Client: The target is the cell division protein ZapA from a Clostridiales bacterium: MLCAAGQSSGPRLFWRQQLLTGRFQLDKQKTAVRVAGREYTLVSADDPDHIRRVAQYVDRKILEAKASMRLSSAQAPVLAAINLADELIKAQDENSRLRREITALREALNTKA

The starting design is an antibody Fv, with heavy (HC) and light (LC) chains each numbered sequentially: VH: EVQLVESGGGLVQPGKSLKLSCEASGFTFYRDYMHWVRQAPGRGLESVAYISANGDTIKYADAVKGRFTVSRDNAKNLLFLQMNILKSEDTAMYYCARDDFGEWYWGQGTMVTVSS VL: DIQMTQSPSSLPASLGDRVTINCQASQDIGSYFNWYQQKPGKAPKLLIYYADHLKDGVPSRFSGSGSGRDSSFTISSLESEDIGSYYCQQSLFYPATFGPGTKLEIK

Folding the sequences together gives this model.
Amino acid sequence: MLCAAGQSSGPRLFWRQQLLTGRFQLDKQKTAVRVAGREYTLVSADDPDHIRRVAQYVDRKILEAKASMRLSSAQAPVLAAINLADELIKAQDENSRLRREITALREALNTKA
Amino acid sequence: EVQLVESGGGLVQPGKSLKLSCEASGFTFYRDYMHWVRQAPGRGLESVAYISANGDTIKYADAVKGRFTVSRDNAKNLLFLQMNILKSEDTAMYYCARDDFGEWYWGQGTMVTVSS
Amino acid sequence: DIQMTQSPSSLPASLGDRVTINCQASQDIGSYFNWYQQKPGKAPKLLIYYADHLKDGVPSRFSGSGSGRDSSFTISSLESEDIGSYYCQQSLFYPATFGPGTKLEIK
Repeated sequence: MLCAAGQSSGPRLFWRQQLLTGRFQLDKQKTAVRVAGREYTLVSADDPDHIRRVAQYVDRKILEAKASMRLSSAQAPVLAAINLADELIKAQDENSRLRREITALREALNTKA
Repeated sequence: EVQLVESGGGLVQPGKSLKLSCEASGFTFYRDYMHWVRQAPGRGLESVAYISANGDTIKYADAVKGRFTVSRDNAKNLLFLQMNILKSEDTAMYYCARDDFGEWYWGQGTMVTVSS
Repeated sequence: DIQMTQSPSSLPASLGDRVTINCQASQDIGSYFNWYQQKPGKAPKLLIYYADHLKDGVPSRFSGSGSGRDSSFTISSLESEDIGSYYCQQSLFYPATFGPGTKLEIK
């Protein structure tokens, strides 16, 4: 559990130093990606194809922000992050709505039984 | 394996309508943007329409705006192109394409010929 | 809409030649260039995506490069089966747009 998203203090140079006590991370993989003209190596247990898609989605949002708002290379990633968070929150809200509908439909079925 | 199979093409007279279908398999259809692209005989490739994964964002080429309607049925893995008021310049091979964040996959195409 | 141009429009070449086709976008599209081969009567076949990623199953004599507004597509040693038309495409902005094509012929 002790994976430490948001656990860093000071410079974020040591994000992964908060180690899992008594466990090996046997499935971590390195995936090379290109975002906003720079190359990165991402470490994750997820499928490399998924990691590449995430990186490409971010890259696309940064380029769209630069084109639409004429933002600097420093500003565009911030707007891209805001837009991505907006999409995420909207998707979570729709997911919640759909889950409520499923529950209601299931209850209606059980009442008829 | 990704497969896209277009159908519904044929010979029609100007002013008439035709509906194309594309049946998708081998991927999570509801997560991807889908495109209709056409190619007139001896000519290059031209985007006709695209539709976002959930169907909320749609865009048409200027030449077909108001006459063509793209839609999708994510439960049945189907993409449609309703073509109304067909003109001779709509004569082309019509391709269905999956857009996997820039890695495109294509169907075999279905031919539409508009001739009097 | 993003305008895509290609050069040359027609390219006669000999077997074994190194062939290069160039593509230019009307604005910065990063690395979102695709390259296609098309045989008469067939659907376009994706060879290169994201400017330099070789599609699985495509021979290693095909390669791509570039970013920003320019991309190049290269066949290192032309083979007779490489006859056909070649198209570049931008895949970042919608609608996707295509270059006018390059017809590659064996002399």

How does it sit?

Consultant: Mainly along a target helix. HC D100 forms a salt bridge with target R53, and HC F101 rests against R53 and Y57. LC Y32, L92 and F93 cover the target from Q56 to A67, while LC Y50 and D52 reach target R34 on a strand. Every structure and outcome here is computed, with no experimental check.

Client: LC Y32 hydrogen-bonds to target D59 and the Q56 backbone, and leans on D59 and L63. What would you expect from LC Y32S?

Consultant: Probably weaker binding. The model cannot place this design reliably. Serine keeps a hydroxyl but presumably lacks the ring's reach and surface.

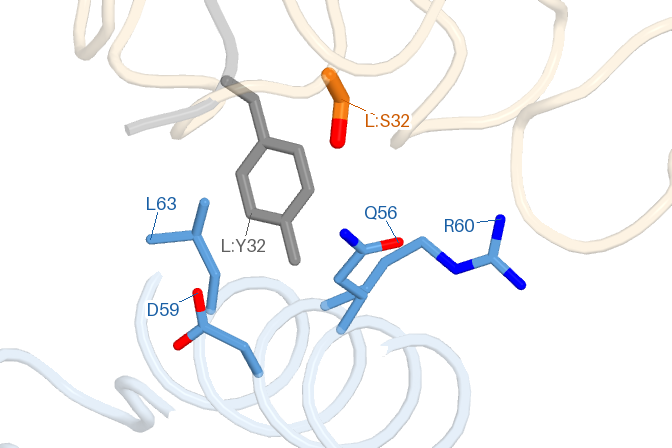
LC Y32S near target Q56, D59, R60 and L63, with the old side chain gray, the new orange and the target's residues blue. Each close-up shows one of several predicted models, with close polar atoms joined by dashes; the description keeps to bonds found in a majority of the models.

Client: Evaluate HC F101K, at the ring touching target R53 and Y57.

Consultant: Predicted affinity decreases, and no dependable pose emerges. Lysine brings a positive charge beside target R53, which may repel it.

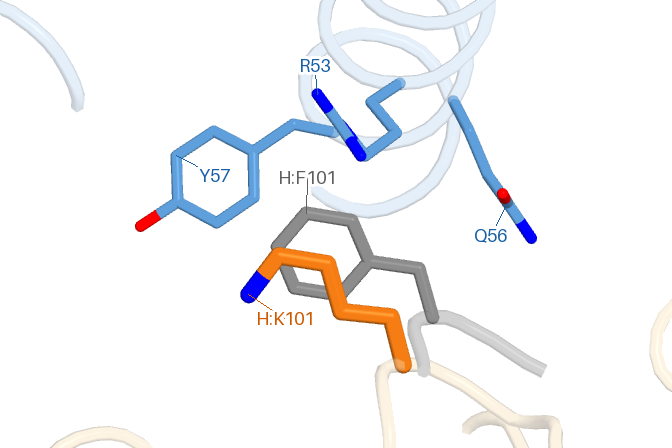
HC F101K with target R53, Q56 and Y57.

Client: LC D52 forms a salt bridge with target R34. How would you classify binding with LC D52Y?

Consultant: Decreased, in the prediction, with the docking uncertain. A neutral tyrosine cannot replace the charge pairing, which may explain it.

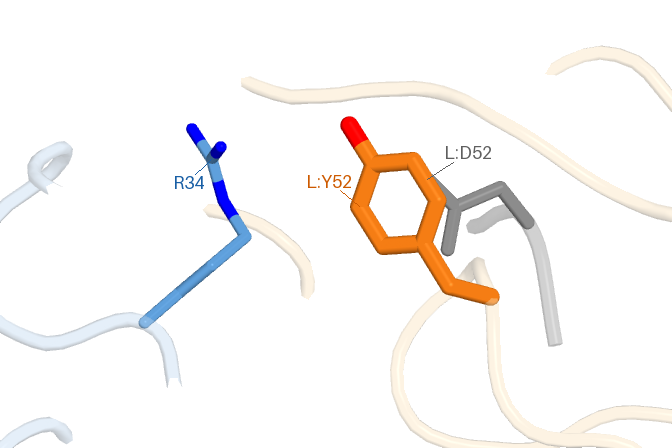
LC D52Y with target R34.

Client: LC G30 just grazes target L63. Characterise the outcome of LC G30N.

Consultant: Impaired binding is predicted, without a trustworthy pose. The loop may need glycine's small size or backbone freedom.

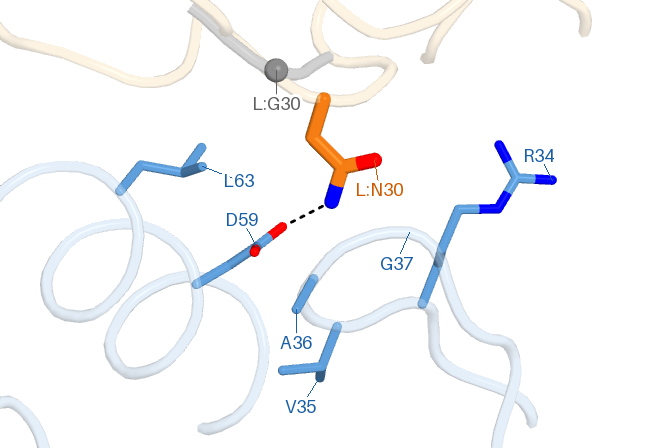
LC G30N near target R34, D59 and L63.

Client: HC D100 pairs with target R53, HC F101 touches R53 and Y57, and LC L92 touches R60 and L63. What's the likely effect of HC D100R, HC F101K and LC L92N?

Consultant: Likely a loss in binding, with no clear placement. Two new positive charges near target R53 look unfavorable, and asparagine gives up leucine's greasy surface, but their shares cannot be separated.

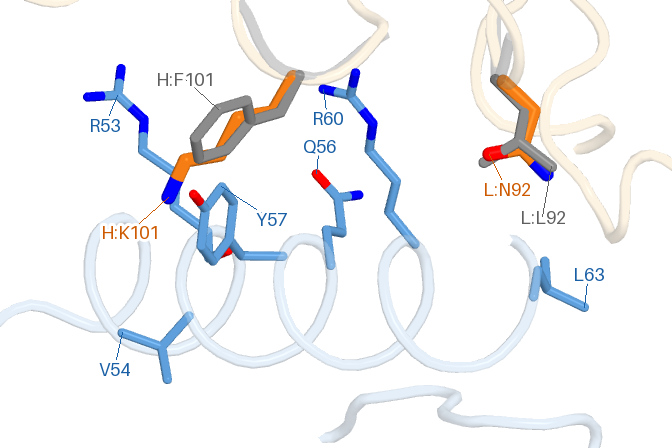
LC L92N and HC F101K, laid onto the earlier design's pose, near target R53, Y57, R60 and L63.

Client: What would you expect from HC F101Y, LC Y32G and LC D52S, at the residues meeting target Y57, D59 and R34 respectively?

Consultant: Probably weaker binding, and again the pose is unresolved. Losing both a ring and a salt bridge could account for it, so this says little about HC F101Y itself. The start remains the running best.

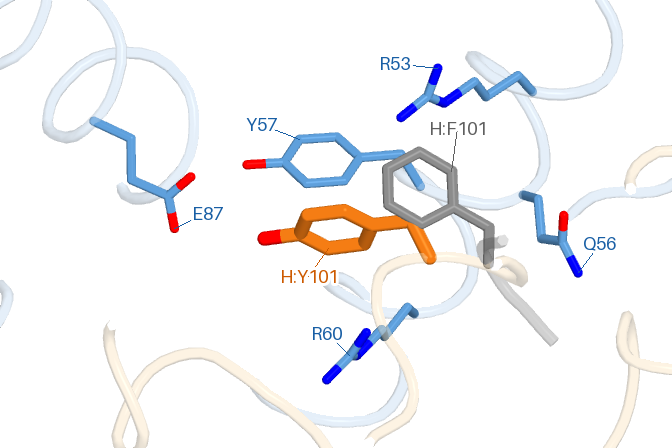
HC F101Y near target R53, Y57 and R60.

Client: Evaluate HC F101I, replacing the ring against target R53 and Y57.

Consultant: Predicted affinity increases greatly, making this the running best. Isoleucine nestles against target Q56 and Y57, where a compact, branched hydrophobe may fit better. Elsewhere, HC Y30 gains contacts with target E94 and N95, while LC D52 loses its salt bridge, so the effect may not be purely local.

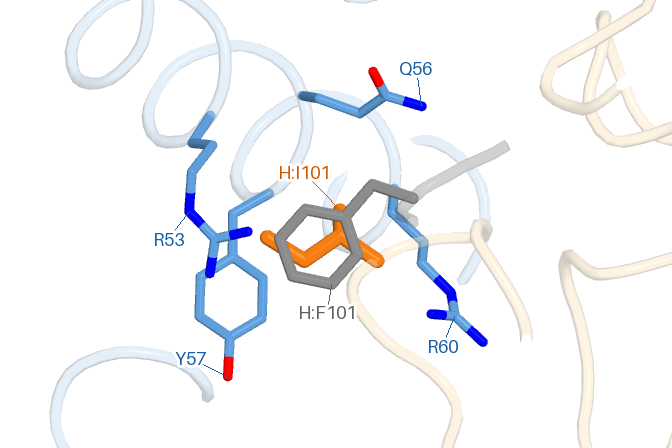
HC F101I with target R53, Q56, Y57 and R60.

Client: LC Y32 now hydrogen-bonds to target D59 and the Q56 and R60 backbone, and touches R60 and L63. LC H53 has no steady contact, and LC Y94 brushes R60. Classify binding with LC Y32F, H53Y and Y94S.

Consultant: Increased, as modelled, and all three carry forward. LC F32 lies against target D59, R60 and L63, LC Y53 against R52 and Q56, and LC S94 has no lasting contact. HC Y33 gains a hydrogen bond to target E87, and LC S31 and Y50 gain bonds to R34. Broader ring contact may outweigh the hydroxyl's lost bonds, though this design isolates no substitution.

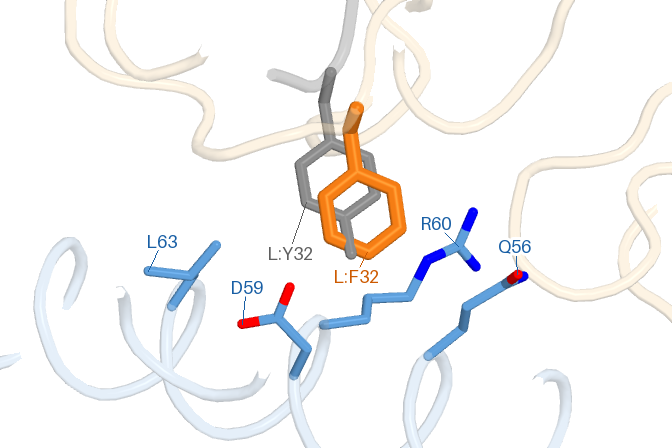
LC Y32F with target Q56, D59, R60 and L63.

Client: HC N54 grazes target K90, LC F32 covers D59, R60 and L63, and the LC S91 backbone bonds to R60. Characterise HC N54Q with LC F32N and S91E.

Consultant: Severely impaired binding is predicted, with no credible pose. Losing the ring is a plausible cause, though either other substitution could contribute.

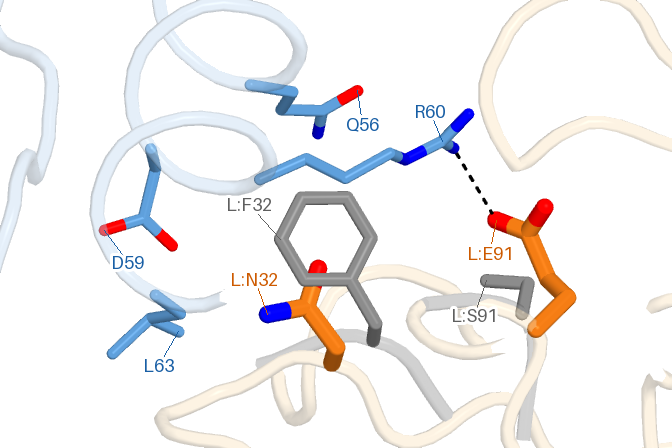
LC F32N and S91E near target Q56, D59, R60 and L63.

Client: LC F32 and L92 both touch target R60 and L63, and F32 also meets D59. What's the likely effect of LC F32L and L92P?

Consultant: Likely a large loss in binding. LC L32 keeps target R60 and L63 but misses D59, and LC P92 only skims R60 and E64. Both cover less of the helix, and proline may also distort its loop.

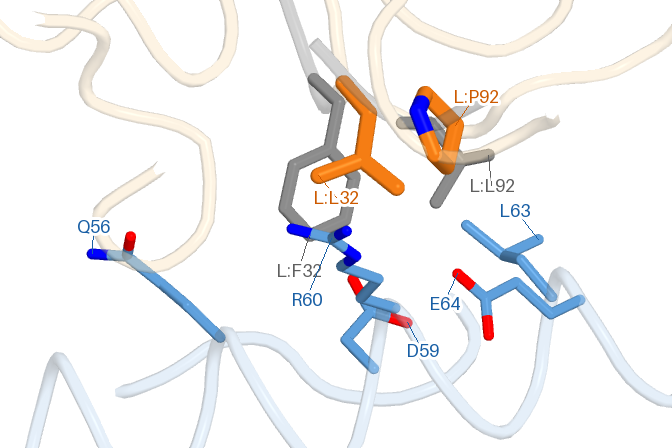
LC F32L and L92P near target D59, R60, L63 and E64.

Client: HC D32 has no steady contact, and HC Y33 hydrogen-bonds to target E87. What would you expect from HC D32Y and Y33E?

Consultant: Probably stronger binding, and this becomes the running best. HC E33 forms a salt bridge with target R60 and HC Y32 brushes R53, while HC Y30 lets go of E94 and N95. The new charge pair plausibly suits this arginine-rich helix, but the credit stays with both substitutions.

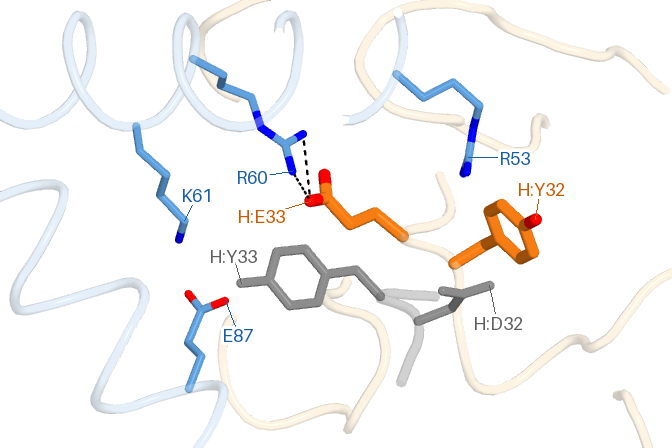
HC Y33E and D32Y near target R53, R60 and E87.

Client: HC T57 has no steady contact, HC I101 now touches target R53, Q56 and Y57, and LC Y53 touches R52 and Q56. Evaluate HC T57S, HC I101F and LC Y53H.

Consultant: Predicted affinity decreases sharply. HC S57 stays out of contact, HC F101 keeps only target R53, and LC H53 hydrogen-bonds to Q56. The LC S91 and L92 backbones bond to target R60, but HC E33 loses its salt bridge. That loss and the thinner packing may be responsible.

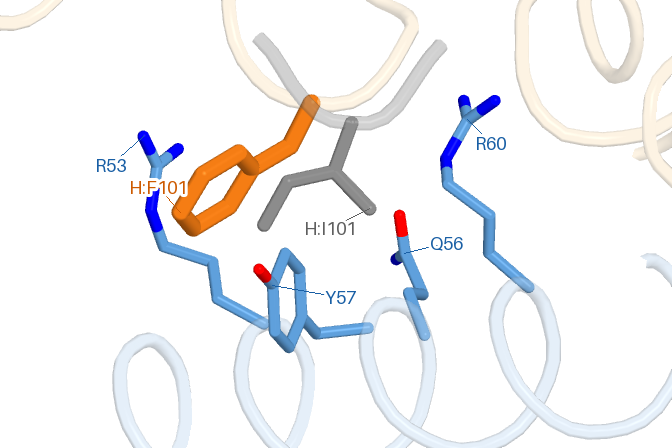
HC I101F near target R53, Q56, Y57 and R60.

Client: Classify binding with LC Y53R, at the ring against target R52 and Q56.

Consultant: Essentially unchanged in the prediction, so tyrosine stays. Arginine still lies along target R52 and hydrogen-bonds to Q56, which LC F32 now touches too. Its long side chain apparently stands in for the ring despite the like charge.

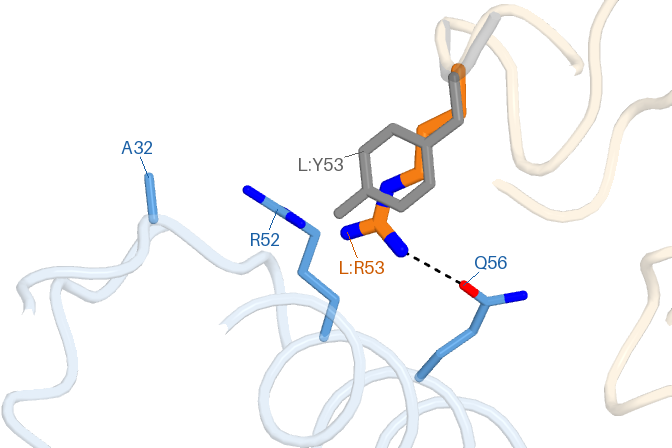
LC Y53R with target A32, R52 and Q56.

Client: Characterise HC I101F alone, where isoleucine meets target R53, Q56 and Y57.

Consultant: Impaired binding is predicted. The ring keeps target R53 and Y57 but misses Q56. Target R60 again trades its salt bridge with HC E33 for bonds to the LC S91 and L92 backbones, suggesting that the bulkier residue disturbs its neighbors.

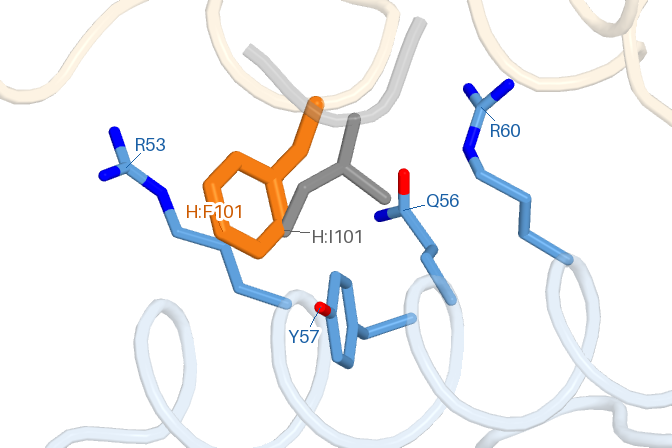
HC I101F with target R53, Q56, Y57 and R60.

Client: What's the likely effect of LC G30I, at the glycine skimming target L63?

Consultant: Likely a large loss in binding, and the model finds no convincing placement. With asparagine also faring poorly, size or backbone shape seems to matter more than polarity.

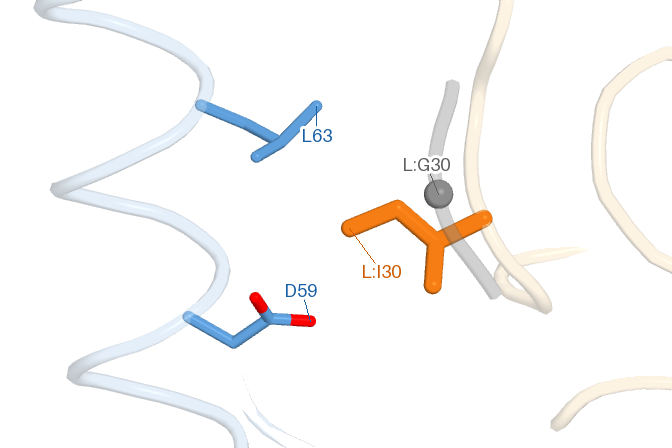
LC G30I with target D59 and L63.

Client: LC F32 covers target D59, R60 and L63, and LC Y53 covers R52 and Q56. What would you expect from LC F32Y and Y53I?

Consultant: Probably much weaker binding. LC Y32 touches only target Q56 and D59, and LC I53 has no steady contact. LC Y50 loses Q56 and a backbone bond to R34, though the LC L92 backbone gains one to R60. The light chain's hold seems to loosen.

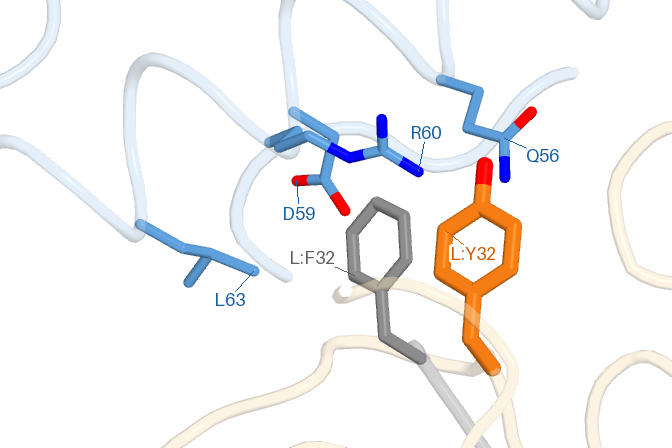
LC F32Y near target Q56, D59, R60 and L63.

Client: Evaluate LC F32Y alone, at that ring over target D59, R60 and L63.

Consultant: Predicted affinity decreases sharply. Tyrosine keeps those contacts and adds hydrogen bonds to target D59 and the Q56 backbone, yet LC Y50 loses Q56 and LC Y53 loses both R52 and Q56. Accommodating the hydroxyl may pull the neighboring loop away, so extra hydrogen bonds need not help.

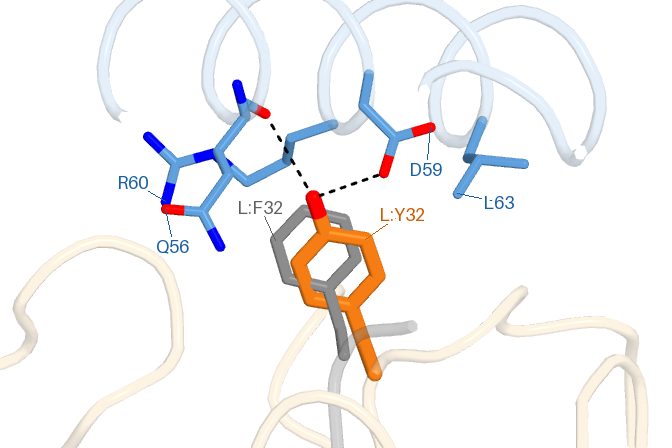
LC F32Y with target Q56, D59, R60 and L63.

Client: LC I29 makes slight contact with target L63. Classify binding with LC I29L.

Consultant: Predicted to be about unchanged, so isoleucine stays. Leucine makes the same glancing contact, as might be expected of a conservative swap at the edge.

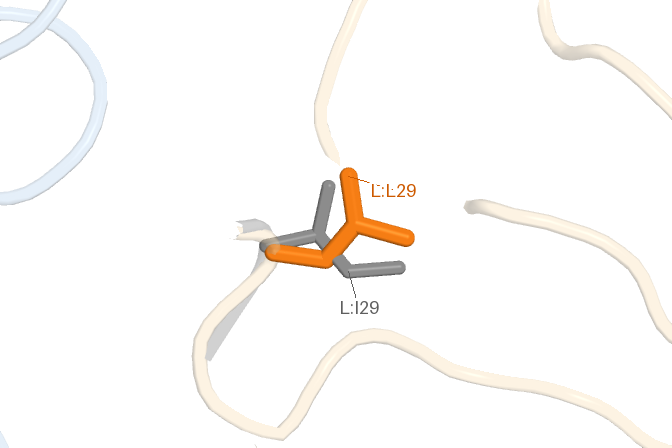
LC I29L, with no target residue close enough to be drawn.

Client: Which design is best overall?

Consultant: The one with HC D32Y, Y33E and F101I plus LC Y32F, H53Y and Y94S. It is predicted to bind far better than the start, with moderate confidence in its interface.

Its sequence is: VH: EVQLVESGGGLVQPGKSLKLSCEASGFTFYRYEMHWVRQAPGRGLESVAYISANGDTIKYADAVKGRFTVSRDNAKNLLFLQMNILKSEDTAMYYCARDDIGEWYWGQGTMVTVSS VL: DIQMTQSPSSLPASLGDRVTINCQASQDIGSFFNWYQQKPGKAPKLLIYYADYLKDGVPSRFSGSGSGRDSSFTISSLESEDIGSYYCQQSLFSPATFGPGTKLEIK

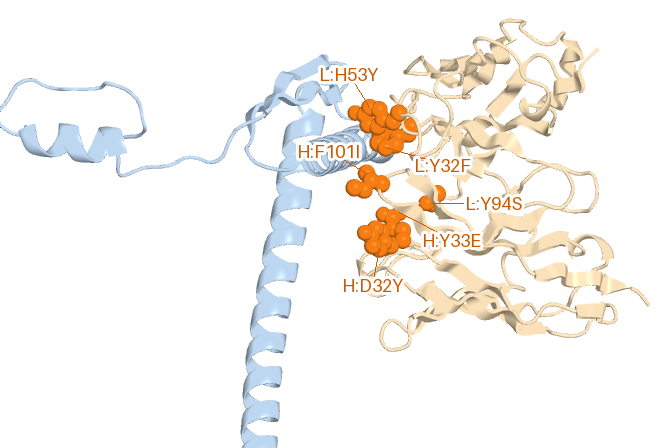
The final complex, with the target pale blue, the binder pale orange and side chains that differ from the start as orange spheres.

Client: What does this target want from a binder?

Consultant: The predictions favor acidic partners for its arginines: HC E33 for target R60, HC D100 for R53, and LC D52 for R34, which LC S31 and Y50 also hydrogen-bond. Along the helix they favor close nonpolar contact, with a branched isoleucine at HC 101 and a plain phenyl ring at LC 32. LC L92 and F93 extend that coverage toward target A67, and LC 53 can reach R52 and Q56 with either tyrosine or arginine.

They disfavor lysine or phenylalanine at HC 101, a smaller residue or an added hydroxyl at LC 32, replacing the acid at LC 52, and adding bulk at LC G30.